Mutations in a minibinder against a putative SixA phosphohistidine phosphatase

The binder covers a surface formed mostly by loops, where a cluster of arginines and histidines lies among acidic and hydrophobic patches. The target is the putative phosphohistidine phosphatase SixA from Cyclobacteriaceae, and the binder is a helical protein of 87 residues. All structures and outcomes here are computed predictions, with nothing measured at the bench.

Target sequence: MLYILRHGEAEMAFGAANDFNRSLTNRGIAQLERLVKILNQNMEHFDLILSSSAVRTEMTTQIVEKNANSKVEFKKELYEARPEKIMDLLLAVDDEVKSLLVIGHNPGVSTLTSTITGEPFINLNPGMLAKIELEVDSWKLLGQNTGNLLEILQ

Starting binder: MEKIKEILEKYGISEESAREHLELAKKARKELDEEAIRSIVRYLWEELSFVLIALGLEYMEPSKIKDAEEFRRVLNEAIEVLERELQ

Structure prediction before any mutation:
């Protein structure tokens, strides 16, 4: 099972050193807290969470992780990653991982979702999670049209 | 006008949300150093990239922008186009 999450709504960073340090807004935190309630109600769990290391994705991960005994890895490579780079990381995931959550940024996470599922015009708004059932039995076989979009949680 | 409404619907972005992003970018632009400009462009790209691409603004992708002067020109053009389309 693959889950793709776009971080919650983030502030425009005025005077911050760069885009990397933008924090979640109060609305972004509320989006993610609502998502966590849904994940709890559905008994969703993750063996591994791969997250961008930006502040907004780190904060998103901390909120979502509250609910799980998940292994968490922060990857700077996921910061503003093109979908091809995200895919490269997914192809390298150990097959012992049965449920994977990826937390990243648009447009990369939305394009990746479209590519894997074959669904055109996917746009993940802040705090949206795509739940994908894989049609392949190994992460190294992941690619175009190799997963079914089951739902988008928000 | 009708074109952007169709684009927004296709990508599940409300017209109100698009206007909100535009107004945030315009407000942020007024407080300008180079890093603020770069951050605004990255913000708009992250929020509206599919819309911007459909409007012919794919050159706004931050990796394609070479320097601070170009970031400023791209930001101003994006704001002008969005204002016109969202009227």

Each round mutates the parent, the best design so far, and is compared with it. Mutations are always in the binder.

Round 1 makes His21→Asn in helix 2 and Ser63→Lys in a loop, where neither original residue holds a steady target contact. Introducing the pair raises predicted affinity, and it is carried forward. Lys63 hydrogen-bonds to the backbone of target Glu80, while Asn21 stays off the interface. The longer, positive side chain plausibly suits this acidic spot, although binder Glu46 loses a hydrogen bond to target His105.

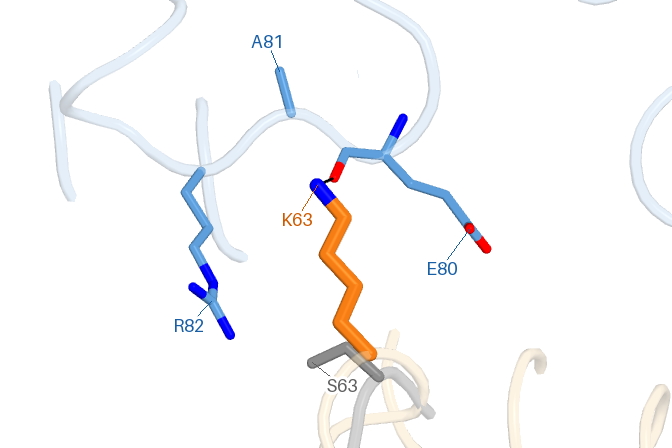
Ser63→Lys near target Glu80, Ala81 and Arg82, with the old side chain gray, the new one orange and target residues blue. Only one of the repeated predictions is pictured each time, with dashes for its possible hydrogen bonds; only those that persist from model to model count as bonds in the text.

Round 2 combines Ile13→Thr, at a loop residue that grazes target Asn123, with Phe50→Asp, at a helix 3 ring that rests against target Pro107, Ser110 and Asn123. Per the model, recognition is probably severely impaired, and the parent stays. The binder can no longer be placed reliably, so contacts offer no explanation, but a charge is likely a poor substitute for the ring.

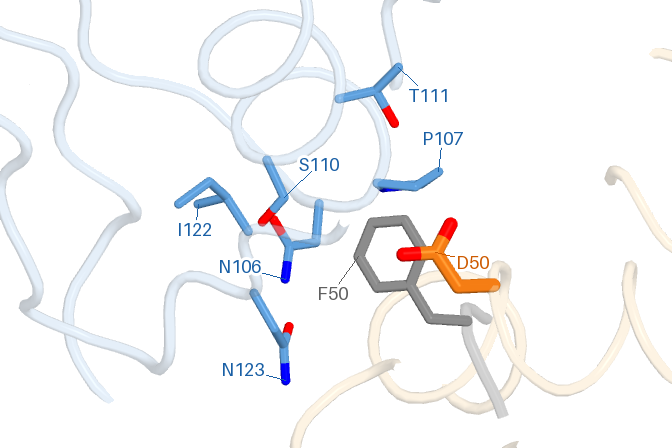
Phe50→Asp near target Pro107, Ser110 and Asn123.

Round 3 makes Glu35→Asp and Ser49→Asp in helix 3, where the old residues touch target Gly15 and Pro107, respectively. The variant is predicted to bind far less readily and is dropped. Its placement is again uncertain. A carboxylate against the nonpolar proline ring may be costly, and aspartate also tends to weaken helices.

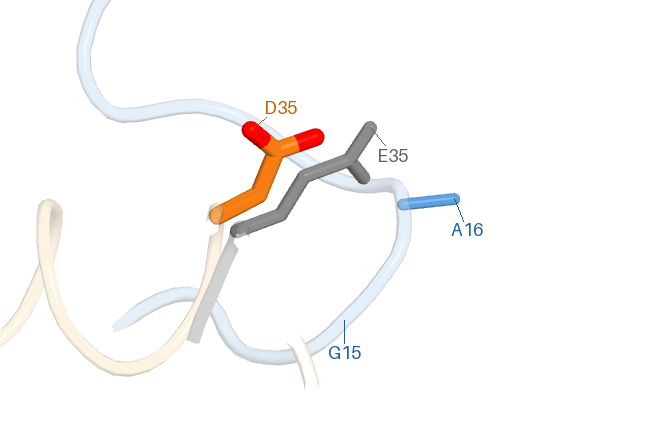
Glu35→Asp near target Gly15 and Ala16.

Round 4 pairs Phe50→Asp with Ile40→Ala, changing the ring beside target Pro107 and a helix 3 residue that leans on target Met12. Introducing them sharply lowers predicted affinity, and neither is kept. Ala40 has no steady contact, Asp50 only brushes target Ile122, and binder Tyr11 loses its hold on target Asn123. Lost hydrophobic packing at both sites is a likely cause.

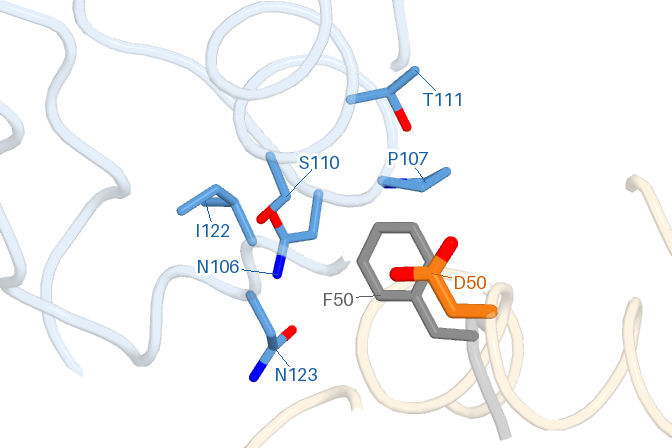
Phe50→Asp near target Pro107, Ser110, Ile122 and Asn123.

Round 5 makes Leu8→Met, away from the interface in helix 1, and Arg42→His in helix 3, where arginine touches target Asp19 and forms a salt bridge with Glu80. Per the model, recognition is probably enhanced, and this becomes the parent. His42 sits against both acids and hydrogen-bonds to Glu80, while binder Glu46 gains a salt bridge to target Arg6. Met8 makes no steady contact, so the compact ring may be what improves the fit.

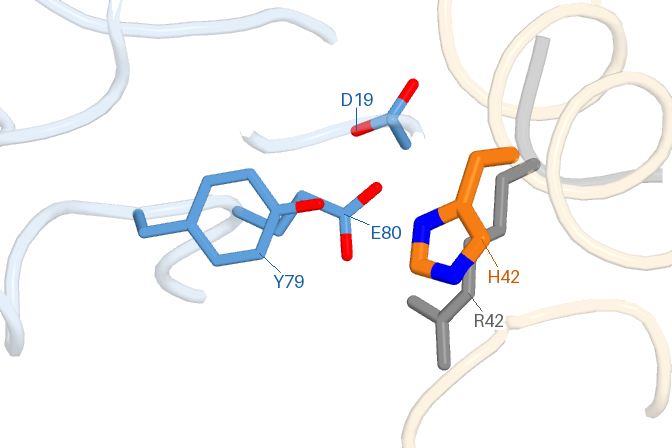
Arg42→His near target Asp19, Tyr79 and Glu80.

Round 6 combines Tyr43→Phe, at a helix 3 residue lying against target Met12 and Arg22, with Lys63→Asp, at the lysine beside target Glu80. The binder is now expected to bind much less readily, so the parent stands. Phe43 keeps Met12 but loses Arg22, and Asp63 only skims target Arg82. Either the missing hydroxyl or a negative charge near Glu80 could be responsible.

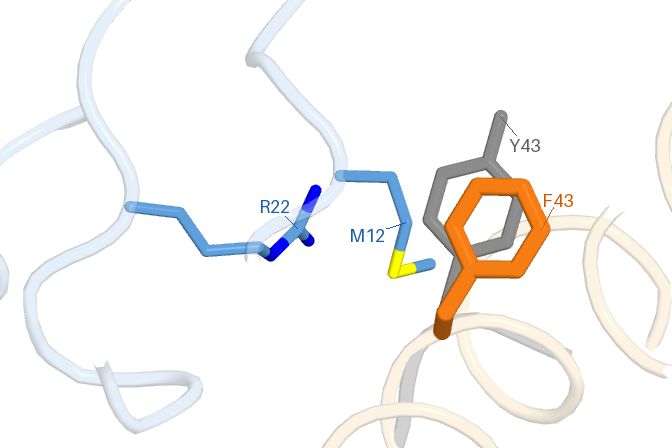
Tyr43→Phe near target Met12 and Arg22.

Round 7 makes Asp33→Gln, at a loop residue lightly touching target Gly15 and Ala16, and Ser49→Val, against target Pro107. Introducing these greatly lowers modelled affinity, and both are discarded. Val49 still meets Pro107 and Gln33 remains peripheral, so the contacts do not explain the loss. Since the Asp49 variant also fares badly, the site may lack room for anything larger than serine.

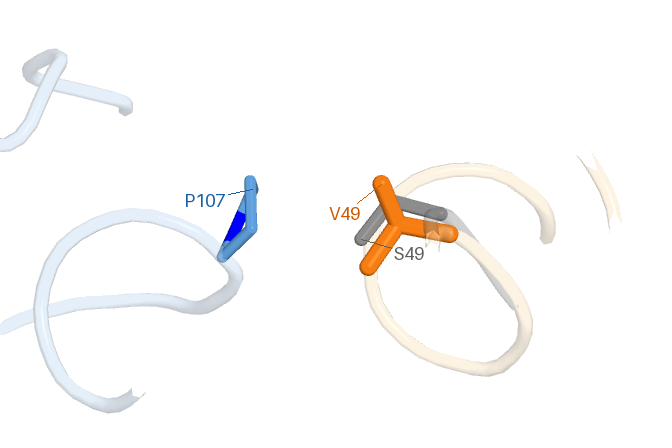
Ser49→Val beside target Pro107.

Round 8 combines Asp33→Thr, Glu47→Arg and Phe50→Tyr. The aspartate grazes target Gly15 and Ala16, Glu47 in helix 3 forms a salt bridge with target Arg6, and Phe50 covers target Pro107, Ser110 and Asn123. Per the model, recognition is probably badly impaired, and the parent is retained. The binder shifts position, leaving Thr33 and Arg47 without steady contacts and Tyr50 just reaching Asn123. Repulsion from Arg6 and a poorly accommodated hydroxyl are both plausible causes.

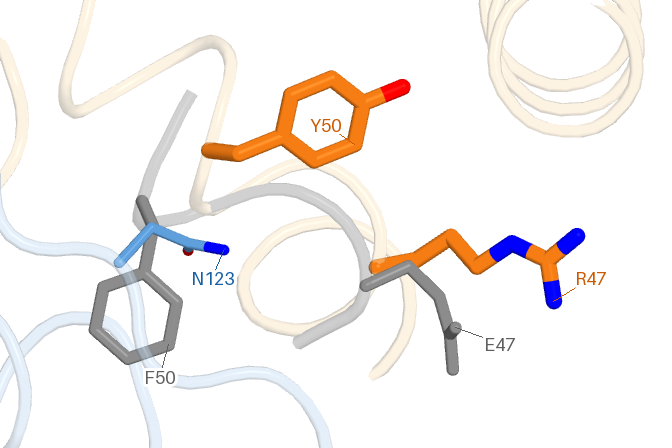
Phe50→Tyr and Glu47→Arg with target Asn123, the old binder overlaid on the new pose.

Round 9 makes Glu2→Ser, Lys10→Ala and Ile40→Val. Glu2 has no steady contact, Lys10 in helix 1 lies against target Phe121, and Ile40 now only grazes target Met12. The resulting binder is predicted to bind more readily and becomes the parent. Ala10 retains Phe121, while Val40 and binder Lys27 and Glu31 come against target Phe14. Binder Glu46 also hydrogen-bonds to the backbone of target Asn106. The smaller valine may let Phe14 settle between helices 2 and 3, though it is not tested alone.

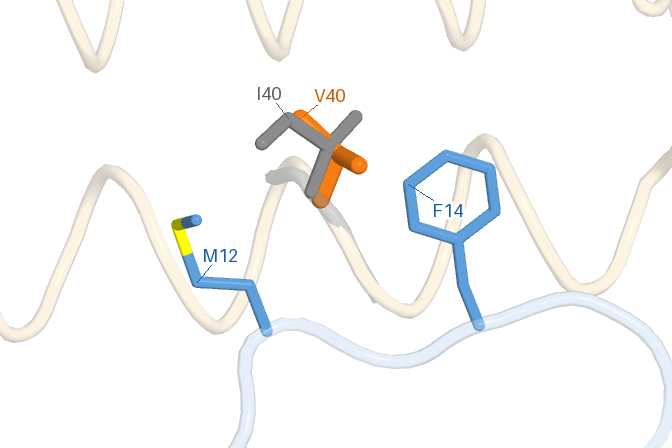
Ile40→Val near target Met12 and Phe14.

Round 10 makes Ser17→Leu in helix 2, Leu32→Gly in a loop, and Ser39→Gly and Ala54→Gly in helix 3. Only Ser39 reaches the target, lightly touching Ala13, Phe14 and Asp19. Introducing the set raises predicted affinity, and all four are carried forward. Gly32 brushes Phe14 and Gly39 stays near Ala13 and Asp19, while binder Leu24 loses Phe14. These small contact changes do not account for the gain.

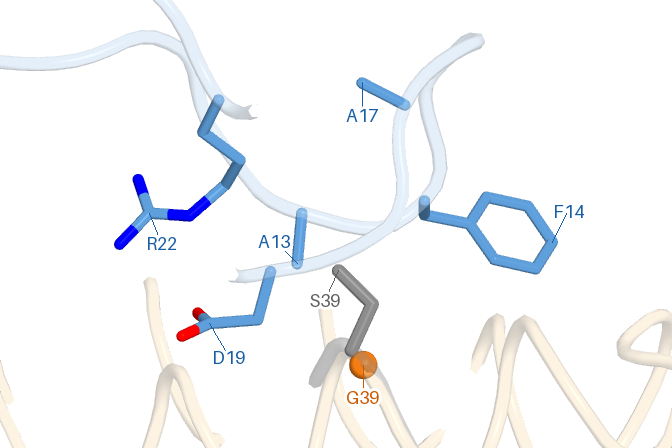
Ser39→Gly near target Ala13, Phe14 and Asp19.

Round 11 combines His42→Tyr, at the ring against target Asp19 and Glu80, with Ser49→Gly, beside target Pro107. Per the model, recognition probably stays about the same, and the parent is unchanged. Tyr42 adds contact with target Tyr79 but loses the hydrogen bond to Glu80. Gly49 only grazes Pro107, and binder Glu46 loses some packing. Gains and losses may cancel, and the tolerance of glycine fits a tight space at position 49.

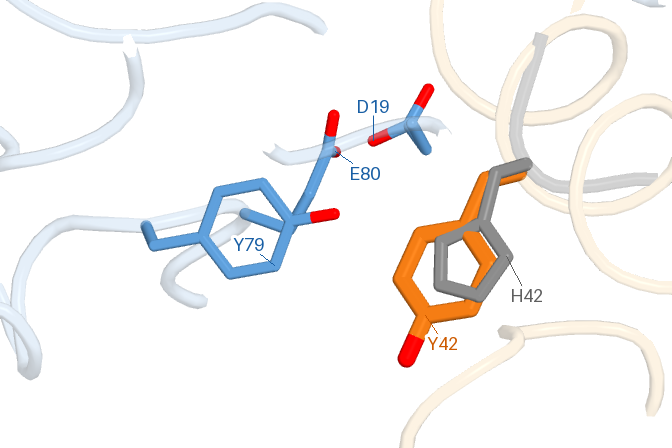
His42→Tyr near target Asp19, Tyr79 and Glu80.

Round 12 pairs Phe50→Asp, at the ring over target Pro107, with Glu61→Asp, at a loop residue that lies along target Arg82 and forms a salt bridge with it. This variant is expected to bind far less readily and is set aside. Asp61 keeps the salt bridge, but Asp50 only skims target Ile122 and Asn123, and binder Tyr11 and Glu46 lose hydrogen bonds. Large losses with three different partner mutations point to Asp50 as the common cause.

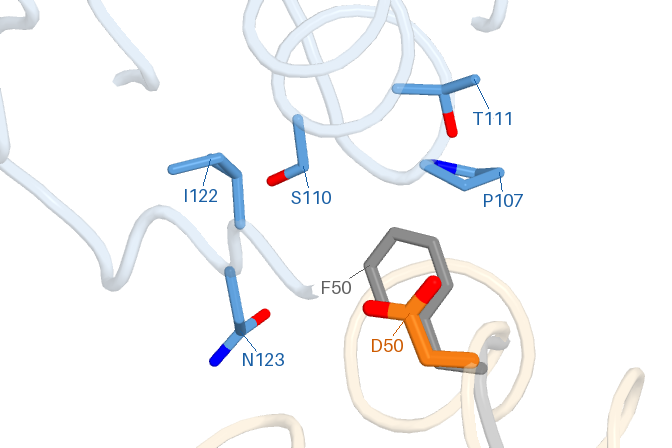
Phe50→Asp near target Pro107, Ser110, Ile122 and Asn123.

Round 13 makes Met8→Leu, off the interface, and Glu46→Asp in helix 3. Glu46 forms salt bridges with target Arg6, Arg22 and Arg56, hydrogen-bonds to His7 and the Asn106 backbone, and touches His105. Introducing the pair keeps predicted affinity about level, and the parent stays. Asp46 no longer reaches His105 or Asn106 but retains the salt bridges and the His7 bond, suggesting that charge matters more here than length.

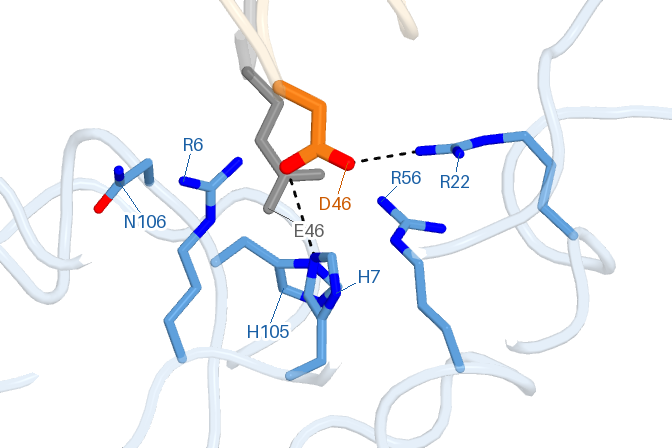
Glu46→Asp among target Arg6, His7, Arg22, Arg56, His105 and Asn106.

Round 14 combines Tyr11→Leu and Glu47→Asp. Tyr11 in helix 1 rests on target Phe121 and Asn123, with a backbone hydrogen bond to the latter, and Glu47 pairs with target Arg6. Per the model, recognition is probably strongly impaired, and neither is kept. Both new residues preserve those interactions, so the size of the loss is largely unexplained. Binder Ala10, Tyr43 and Glu46 do lose packing, hinting that the smaller side chains alter how the helices sit.

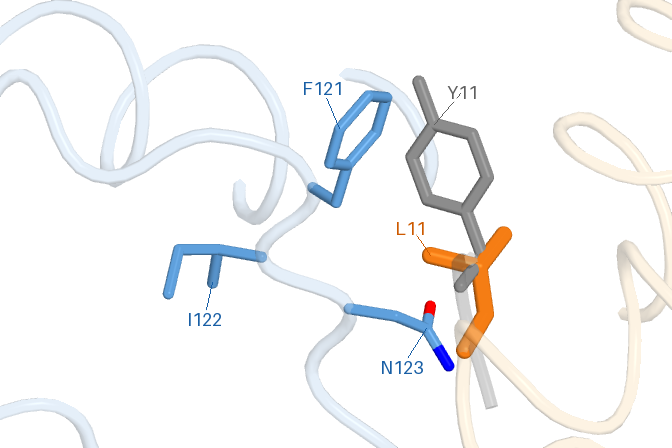
Tyr11→Leu near target Phe121, Ile122 and Asn123.

Round 15 makes Ala10→Val, against target Phe121, and Glu46→Met, within the target's arginine cluster. The binder is now predicted to bind less readily, and the parent remains. Val10 keeps Phe121. Met46 lies against target Tyr79, Glu80 and His105 and has a backbone hydrogen bond to Arg6, but forms no salt bridges. Given the tolerance of aspartate, the missing charge is the likely cause.

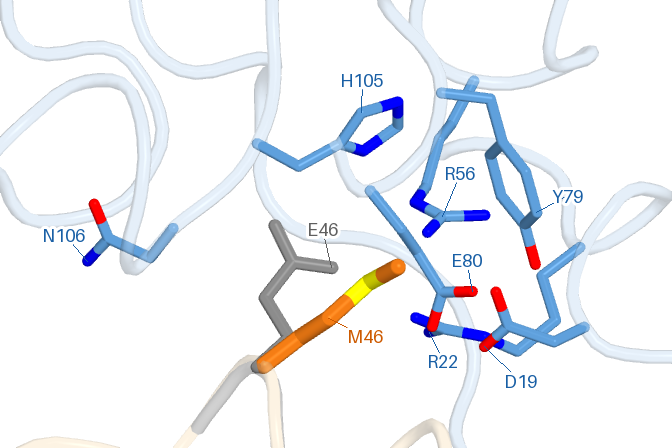
Glu46→Met near target Arg22, Arg56, Tyr79, Glu80 and His105.

Round 16 combines Ala28→Arg, at a helix 2 residue touching target Phe14, with Trp45→Leu, at a helix 3 ring against target Pro107. Introducing them lowers predicted affinity, and both are dropped. Arg28 hydrogen-bonds to the backbone of target Ala13, but binder Lys27 and Ala36 lose Phe14, and Leu45 only brushes Pro107. The long arginine may displace Phe14, while leucine probably covers the proline less well.

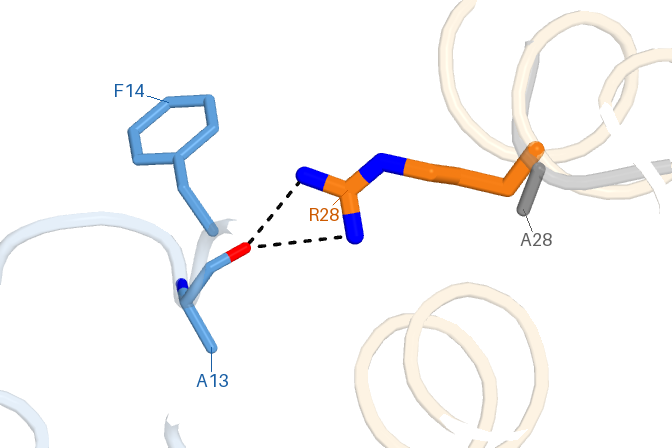
Ala28→Arg near target Ala13 and Phe14.

The best design is that of round 10, which accumulates the mutations of rounds 1, 5, 9 and 10. It is predicted to bind far better than the start, with a confidently modelled interface.

Final binder: MSKIKEIMEAYGISEELARENLELAKKARKEGDEEAIRGVVHYLWEELSFVLIGLGLEYMEPKKIKDAEEFRRVLNEAIEVLERELQ

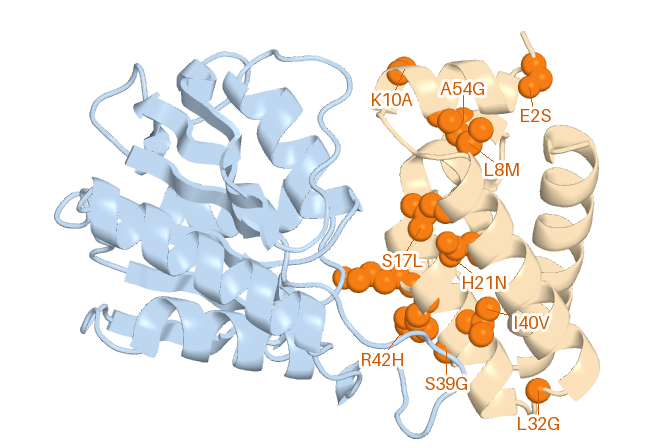
The whole final complex, with the target pale blue, the binder pale orange and side chains that differ from the start as orange spheres.

The predictions favor an acid at binder position 46, either glutamate or aspartate, facing target Arg6, Arg22 and Arg56, with Glu47 also pairing with Arg6. Around target Pro107 they favor Phe50, Trp45 and a very small residue at 49, and against target Phe121 and Asn123 they favor Tyr11. Target Phe14 appears best served by compact side chains such as Ala28, Ala36 and Val40, with Tyr43 covering nearby Met12 and Arg22. Near target Glu80, the preferred designs carry a polar ring at 42 and lysine at 63, while Glu61 pairs with target Arg82.

The best-supported substitution to avoid is aspartate at 50. Other suspects are tyrosine at 50, a larger residue at 28 or 49, leucine at 11 or 45, a nonpolar residue at 46, arginine or aspartate at 47, phenylalanine at 43 and an acid at 63. Each appears only alongside other mutations, so these individual preferences remain inferences.